Mutating a minibinder against a Chloroflexota 3'-5' exonuclease

The target is a 3'-5' exonuclease from a Chloroflexota bacterium, or possibly one domain of it: MDFVAIDVETANSARASICQIGVARYTGGVLTDEWVSYIDPEGEFGVWQVQIHGIQASTVEGSPTYSDVVDELYAFLDDSIVVSHSPFDQQAITKSAVRYGVRPPRAQWVDSIVVAKRTWPEHANRGYKLDQMCDQLDYEFEHHDALEDAKAAGHVAISAVKYSGNSLSKWIGGSWA

The starting binder has 70 residues: SLFDKLKDRTRGYDRDDDEEILRELRRLFRKMPREQEAVRRAERRARDNDGEIPFEDLNLLGELFLEAAQ

Modelled complex:
Amino acid sequence: MDFVAIDVETANSARASICQIGVARYTGGVLTDEWVSYIDPEGEFGVWQVQIHGIQASTVEGSPTYSDVVDELYAFLDDSIVVSHSPFDQQAITKSAVRYGVRPPRAQWVDSIVVAKRTWPEHANRGYKLDQMCDQLDYEFEHHDALEDAKAAGHVAISAVKYSGNSLSKWIGGSWA
Amino acid sequence: SLFDKLKDRTRGYDRDDDEEILRELRRLFRKMPREQEAVRRAERRARDNDGEIPFEDLNLLGELFLEAAQ
């Protein structure tokens, strides 16, 4: 199973306000490459978002903008199945591409929350949040940065493929069932 | 906690909890007309969004929650 896991953080209520991106490439179900960067959102940092992830204007001082990282980021995302733990990350990437006048990545998106709900419907009482899924799968995880969150989403996807025998391509689009 | 529910929801998790989040916020803001209007707006927009609070409304409600908790 070959895919890329992604997580992003945003600076404010605009989805195009990405301030951190983490990606992890899996080849044959094994982590083979990773990339993480702070991103200058070229805008304000909202109090609520800073409270959640701790990234503020001083954190991203001197960081590249979204358009500055497109070549490196899209080298991961193009022609890939891309896994994120909710639709949020796809929306943030899509809106950022529009904001900066670049094409969106050529990615086929999979929502690992949907994958988890379809694979383990019995976990409804325990929850499908990233940390809850990691606890249920005995994967040691705490929210730290976008790269660690991306790897956790990747672990959920790998575990679901192994448990169900389904390929990730079955879940492209996030609402297939 | 309400903080944890709002945080998790902002990360895109637990979309099934949105009605409970709105109920708790109505309670918290019951004597705060501006903040109550933000809750009512989020309720209306959620009805048009399959019962899910839009991301922009979550961010505003989170900010108002932080202000009220001070």

On the target, Trp48 and Ile52 offer a hydrophobic surface to the binder's first helix, and the following binder loop runs past target Lys129 and Leu130. The binder's fourth helix meets target Ser13, Arg15, Trp48, Gln49 and Phe88. The site also includes the acids Asp7, Glu9, Asp131 and Asp149. All structures and outcomes here are computed predictions, plausible but untested by experiment.

The first mutant is Arg15Trp + Glu56Ala. Binder Arg15 rests against target Pro87, while Glu56 grazes target Ser13. The pair is predicted to be harmful and is dropped. The binder can no longer be placed reliably, so it is only a guess that the loop cannot accommodate a rigid indole.

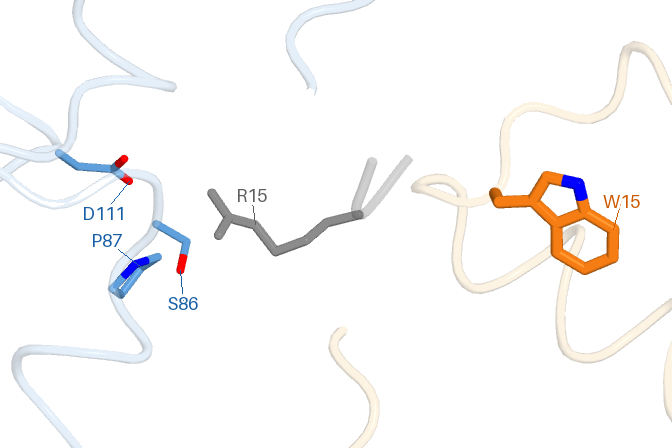
Arg15Trp laid onto the earlier pose, with the old side chain gray, the new one orange, and target Ser86, Pro87 and Asp111 blue. Here and below, any dashes link polar atoms that lie close in one sampled model; only those that persist from model to model count as bonds in the text.

In Tyr13Glu + Asn59Gln, the tyrosine lies against target His85, Lys129 and Leu130, and the asparagine touches target Ser13 and hydrogen-bonds to Gln49. Predicted affinity rises, and both mutations are carried forward. Glu13 hydrogen-bonds to the target's Leu130 backbone. Gln59 keeps the Gln49 bond and, probably through its extra length, reaches target Asn12 and bonds to the Ser13 backbone. Either mutation could be responsible.

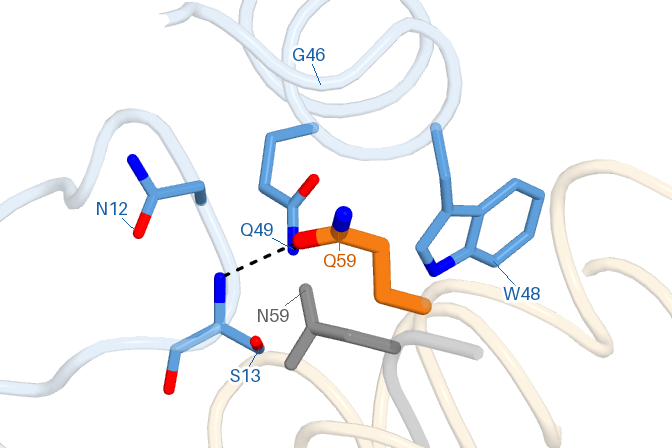
Asn59Gln with target Asn12, Ser13, Gly46, Trp48 and Gln49.

Asp17Glu + Gly62Leu changes residues that just brush target Lys129 and Trp48, respectively. This mutant comes out far behind in the prediction. No dependable binding arrangement emerges; perhaps leucine crowds the tryptophan where glycine leaves room.

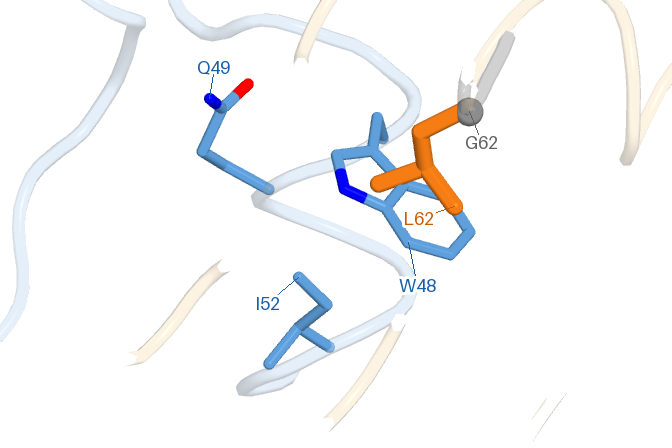
Gly62Leu laid onto the earlier pose, with target Trp48, Gln49 and Ile52.

Leu25Phe + Lys31Gly alters two residues with no lasting hold on the target. Predicted affinity falls. Neither replacement engages the target, so the contacts leave this unexplained.

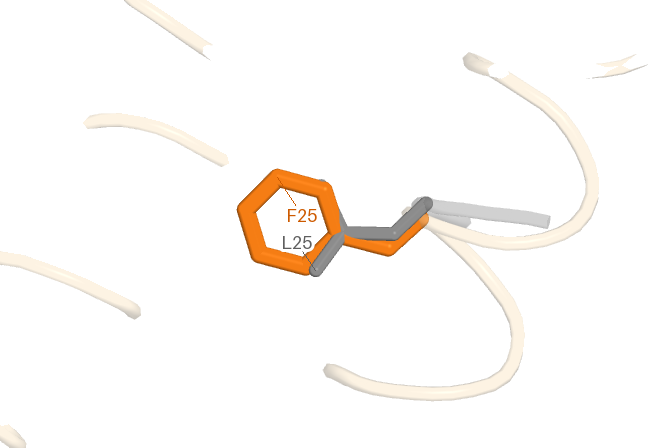
Leu25Phe, with no target residue near enough to draw.

Phe55Leu + Leu66Phe replaces a ring lying against target Ser13, Arg15 and Phe88, and a leucine against target Trp48 and Gln51. The swap is expected to reduce affinity. Leu55 loses Ser13, Phe66 loses Trp48, and binder Phe3 leaves Gln51, suggesting a generally looser fit.

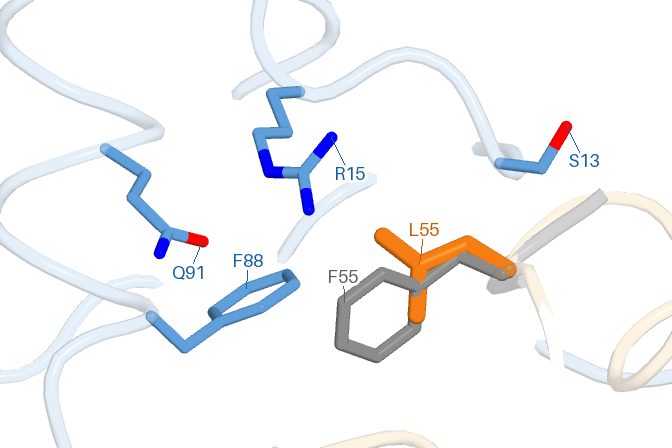
Phe55Leu with target Ser13, Arg15, Phe88 and Gln91.

Arg27Glu + Phe55Tyr + Ala69Gln changes that same ring and two residues off the interface. The set is predicted to be helpful and becomes the best design so far. Tyr55 retains the ring's contacts and adds a hydrogen bond to target Thr10, while the binder's Arg11 backbone bonds to target Ser86. The new hydroxyl may contribute, though it is not tested alone.

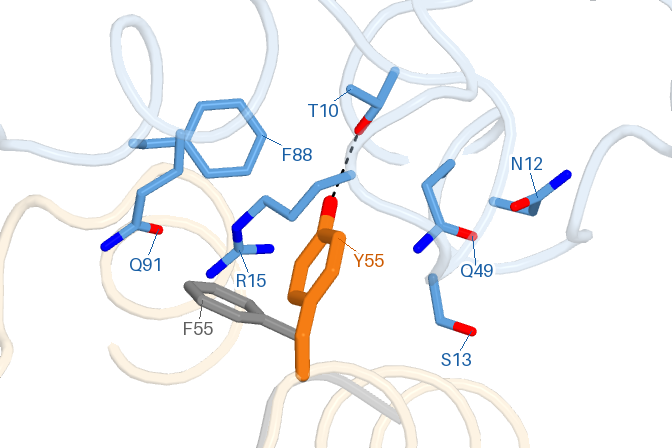
Phe55Tyr with target Thr10, Ser13, Arg15 and Phe88.

Tyr55Ser + Phe65Tyr removes the ring from beside target Thr10 and Phe88 and alters a phenylalanine with no consistent contact. Predicted affinity increases, and both mutations stay. Ser55 touches target Ser13 and hydrogen-bonds to target Arg15, while Tyr65 skims Trp48. A polar partner for that arginine may be worth more than aromatic packing.

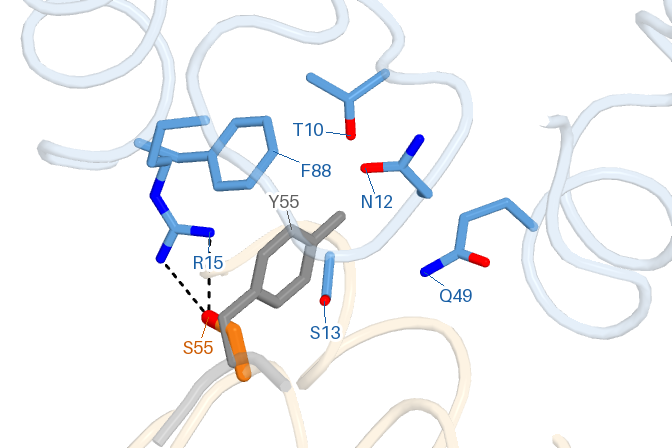
Tyr55Ser with target Thr10, Ser13, Arg15 and Phe88.

Asp50Gly + Ser55Tyr changes a loop residue off the interface and the serine bonded to target Arg15. It comes out behind in the prediction. Tyrosine recovers its earlier contacts but lacks the arginine bond. That fits a preference for serine, although the glycine could also loosen the binder.

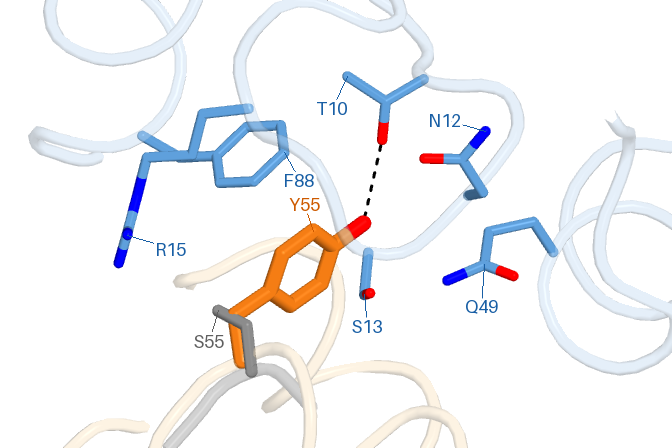
Ser55Tyr with target Thr10, Ser13, Arg15 and Phe88.

Asp50Gly + Gln59Val pairs the same loop mutation with replacement of the amide bonded to target Ser13 and Gln49. Predicted affinity decreases. Valine touches both, and Trp48 too, but its side chain cannot hydrogen-bond. That is a plausible cost, though Asp50Gly could account for this result and the previous one.

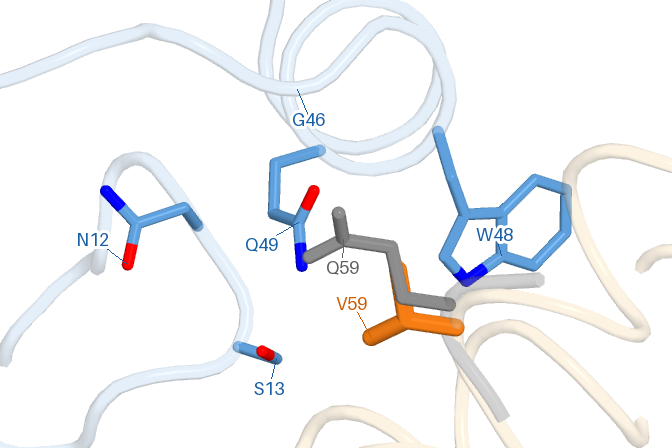
Gln59Val with target Asn12, Ser13, Trp48 and Gln49.

Next is Glu13Lys + Ser55Asp. Glu13 bonds to the target's Leu130 backbone and sits near the like-charged Asp131; Ser55 bonds to target Arg15. The pair is expected to enhance affinity and is kept. Lys13 forms salt bridges with target Asp7, Glu9 and Asp149, plus a main-chain hydrogen bond with Leu130. Asp55 forms a salt bridge with target Arg15, and the binder's Gly12 backbone bonds to target Ser86. Matching charges at both places probably outweighs a lost bridge between binder Asp14 and target Lys129.

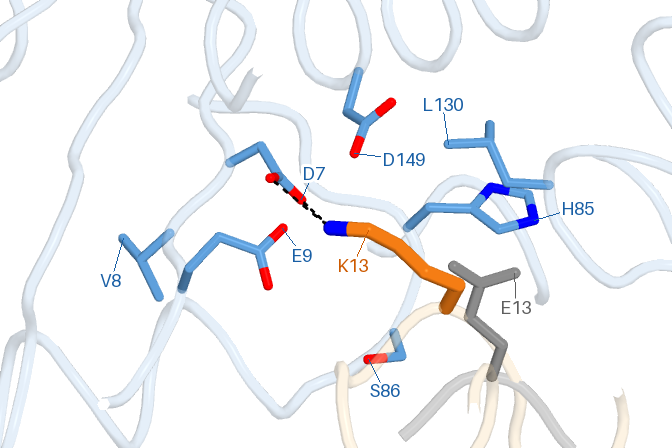
Glu13Lys with target Asp7, Glu9, Leu130 and Asp149.

In Asp8Gly + Leu58Met, the aspartate pairs with target Lys129, close to Asp131, and the leucine grazes target Trp48. The change is predicted to be harmful. Met58 remains marginal, Gly8 holds nothing, and binder Lys13 loses its main-chain bond. Binder Asp17 picks up Lys129, apparently without compensating; glycine may also weaken the first helix.

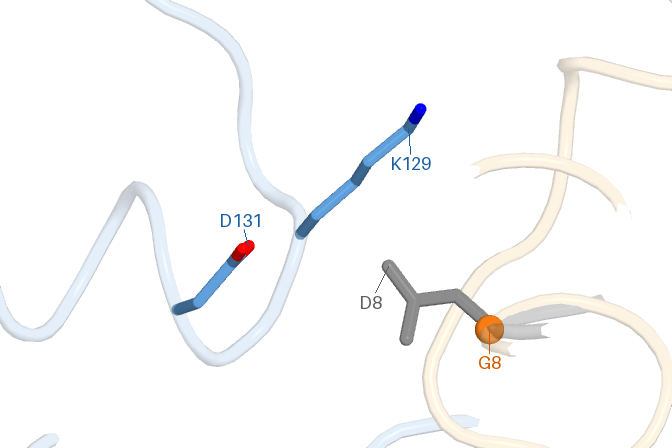
Asp8Gly with target Lys129 and Asp131.

Asp14Ile + Leu58Phe replaces a loop aspartate resting against target Lys129 and that same leucine near Trp48. Predicted affinity falls sharply. Both replacements keep similar contacts, while binder Lys13 loses its bridge to target Glu9. The contacts hardly explain so large a drop, though branched isoleucine might distort the loop.

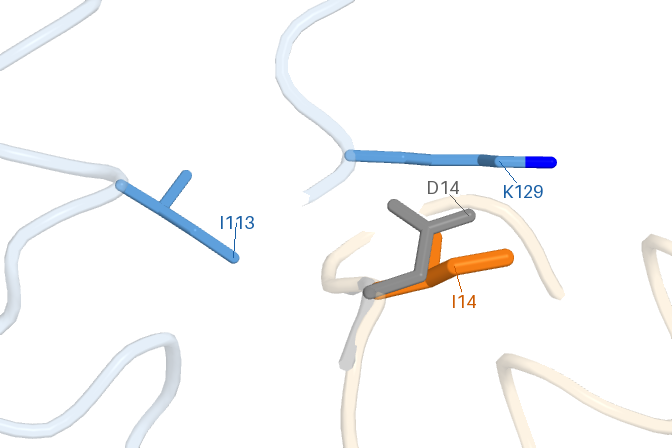
Asp14Ile with target Ile113 and Lys129.

Lys5Leu + Arg9Lys changes a lysine just within reach of target Lys129 and an arginine near the like-charged target Arg15. The pair is predicted to be harmless, but brings no clear gain and is not kept. Leu5 stays peripheral and Lys9 makes no lasting contact. Binder Lys13 loses its bridges to target Glu9 and Asp149 while binder Asp17 gains one to Lys129, so individual bridges should not be overinterpreted.

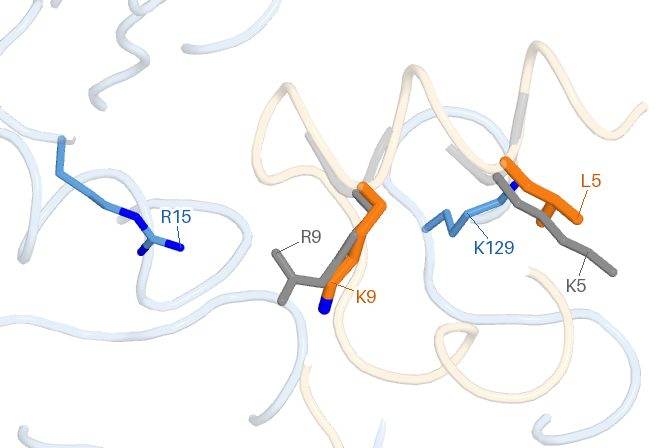
Lys5Leu + Arg9Lys with target Arg15 and Lys129.

Arg9Asn + Glu63Arg alters the same arginine and a glutamate at the edge of target Val47 and Trp48. Here predicted affinity decreases. Asn9 is disengaged and Arg63 stays marginal, but binder Lys13 loses target Glu9 and Leu130, and the two chains' Arg15 residues approach each other. An indirect shift of the loop may be the cause.

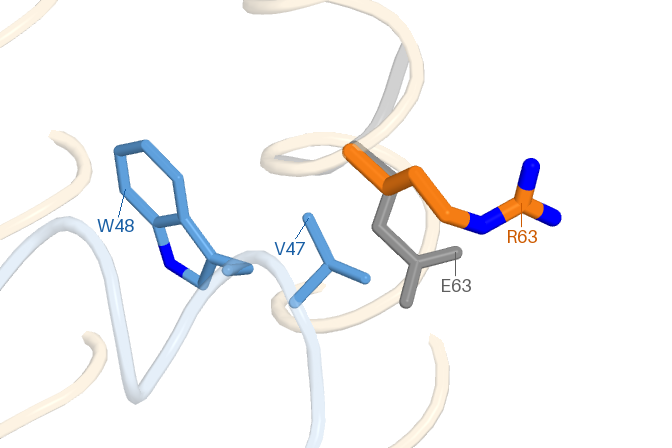
Glu63Arg with target Val47 and Trp48.

Asp8Arg + Lys13Arg + Glu63Leu replaces the partner of target Lys129, the lysine in the target's acidic cluster, and that peripheral glutamate. Together they are expected to reduce affinity greatly. Arg8 bridges to target Asp131 instead, and Leu63 meets target Val47. Arg13 keeps the acidic partners but loses Leu130, while binder Arg15 loses target Pro87 and Asp111. The bulkier guanidinium may unseat the loop.

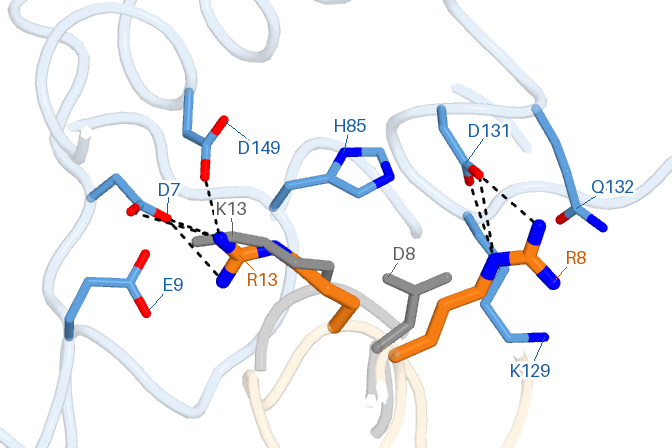
Lys13Arg + Asp8Arg with target Asp7, Glu9, Lys129, Asp131 and Asp149.

Lys13Arg + Gln59Asp changes that lysine along with the glutamine bonded to target Ser13 and Gln49. The prediction puts it far behind. Asp59 still bonds to both, but Arg13 lacks the Glu9 bridge and the main-chain bond to Leu130, and binder Arg15 again leaves target Pro87. Two large losses make arginine at 13 suspect, although neither isolates it.

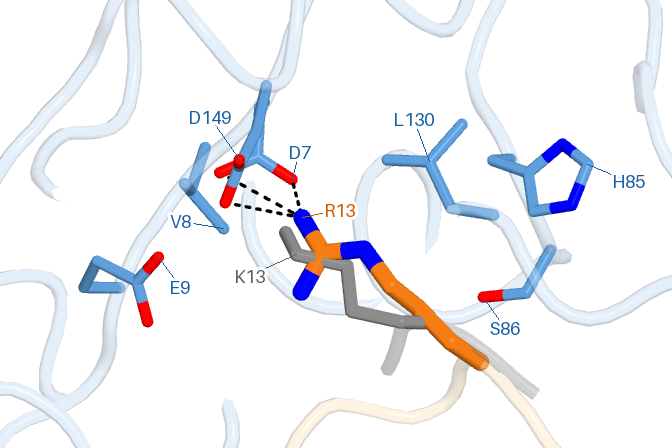
Lys13Arg with target Asp7, Glu9, Leu130 and Asp149.

In Leu6Ile + Arg11Asn, the leucine sits against target Trp48, while the arginine lies along target Ile52 and bridges to Glu9 and Asp149. Predicted affinity falls. Both packing contacts survive, but neutral Asn11 forms no salt bridges, which is the likeliest cost.

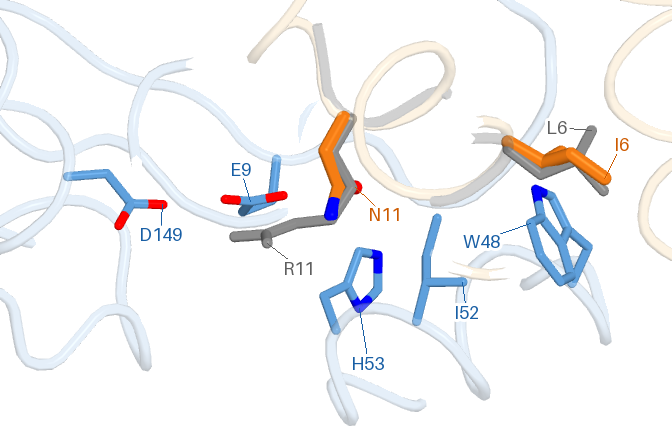
Arg11Asn + Leu6Ile with target Glu9, Trp48, Ile52 and Asp149.

The best design overall is the one reached with Glu13Lys + Ser55Asp, far ahead of the start in the prediction. Relative to the start it carries Tyr13Lys + Arg27Glu + Phe55Asp + Asn59Gln + Phe65Tyr + Ala69Gln.

Its sequence is: SLFDKLKDRTRGKDRDDDEEILRELRELFRKMPREQEAVRRAERRARDNDGEIPDEDLQLLGELYLEAQQ

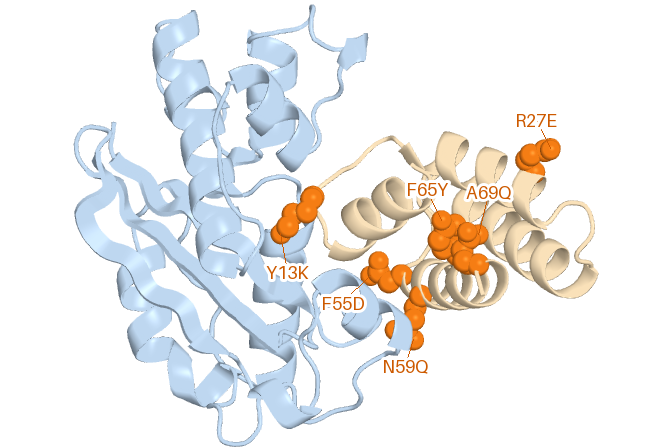
The whole final complex, with the target pale blue, the binder pale orange, and side chains that differ from the start as orange spheres.

The predictions favor a binder that matches this target's local charges. Binder Lys13 and Arg11 serve the acidic cluster of Asp7, Glu9 and Asp149, and binder Arg15 pairs with target Asp111. Aspartates at binder positions 8, 16 and 55 meet target Lys129, Lys117 and Arg15, respectively. Binder Gln59 supplies hydrogen bonds to target Ser13 and Gln49, while the binder's hydrophobic Phe3, Leu6 and Leu66, with its hydrogen-bonding Thr10, surround target Trp48.

The predictions disfavor arginine at binder position 13, removing the charges at 8, 11, 14 or 15, valine at 59, and added bulk at 62 or 66. Each of these is tested only alongside other mutations, so the individual warnings remain inferences.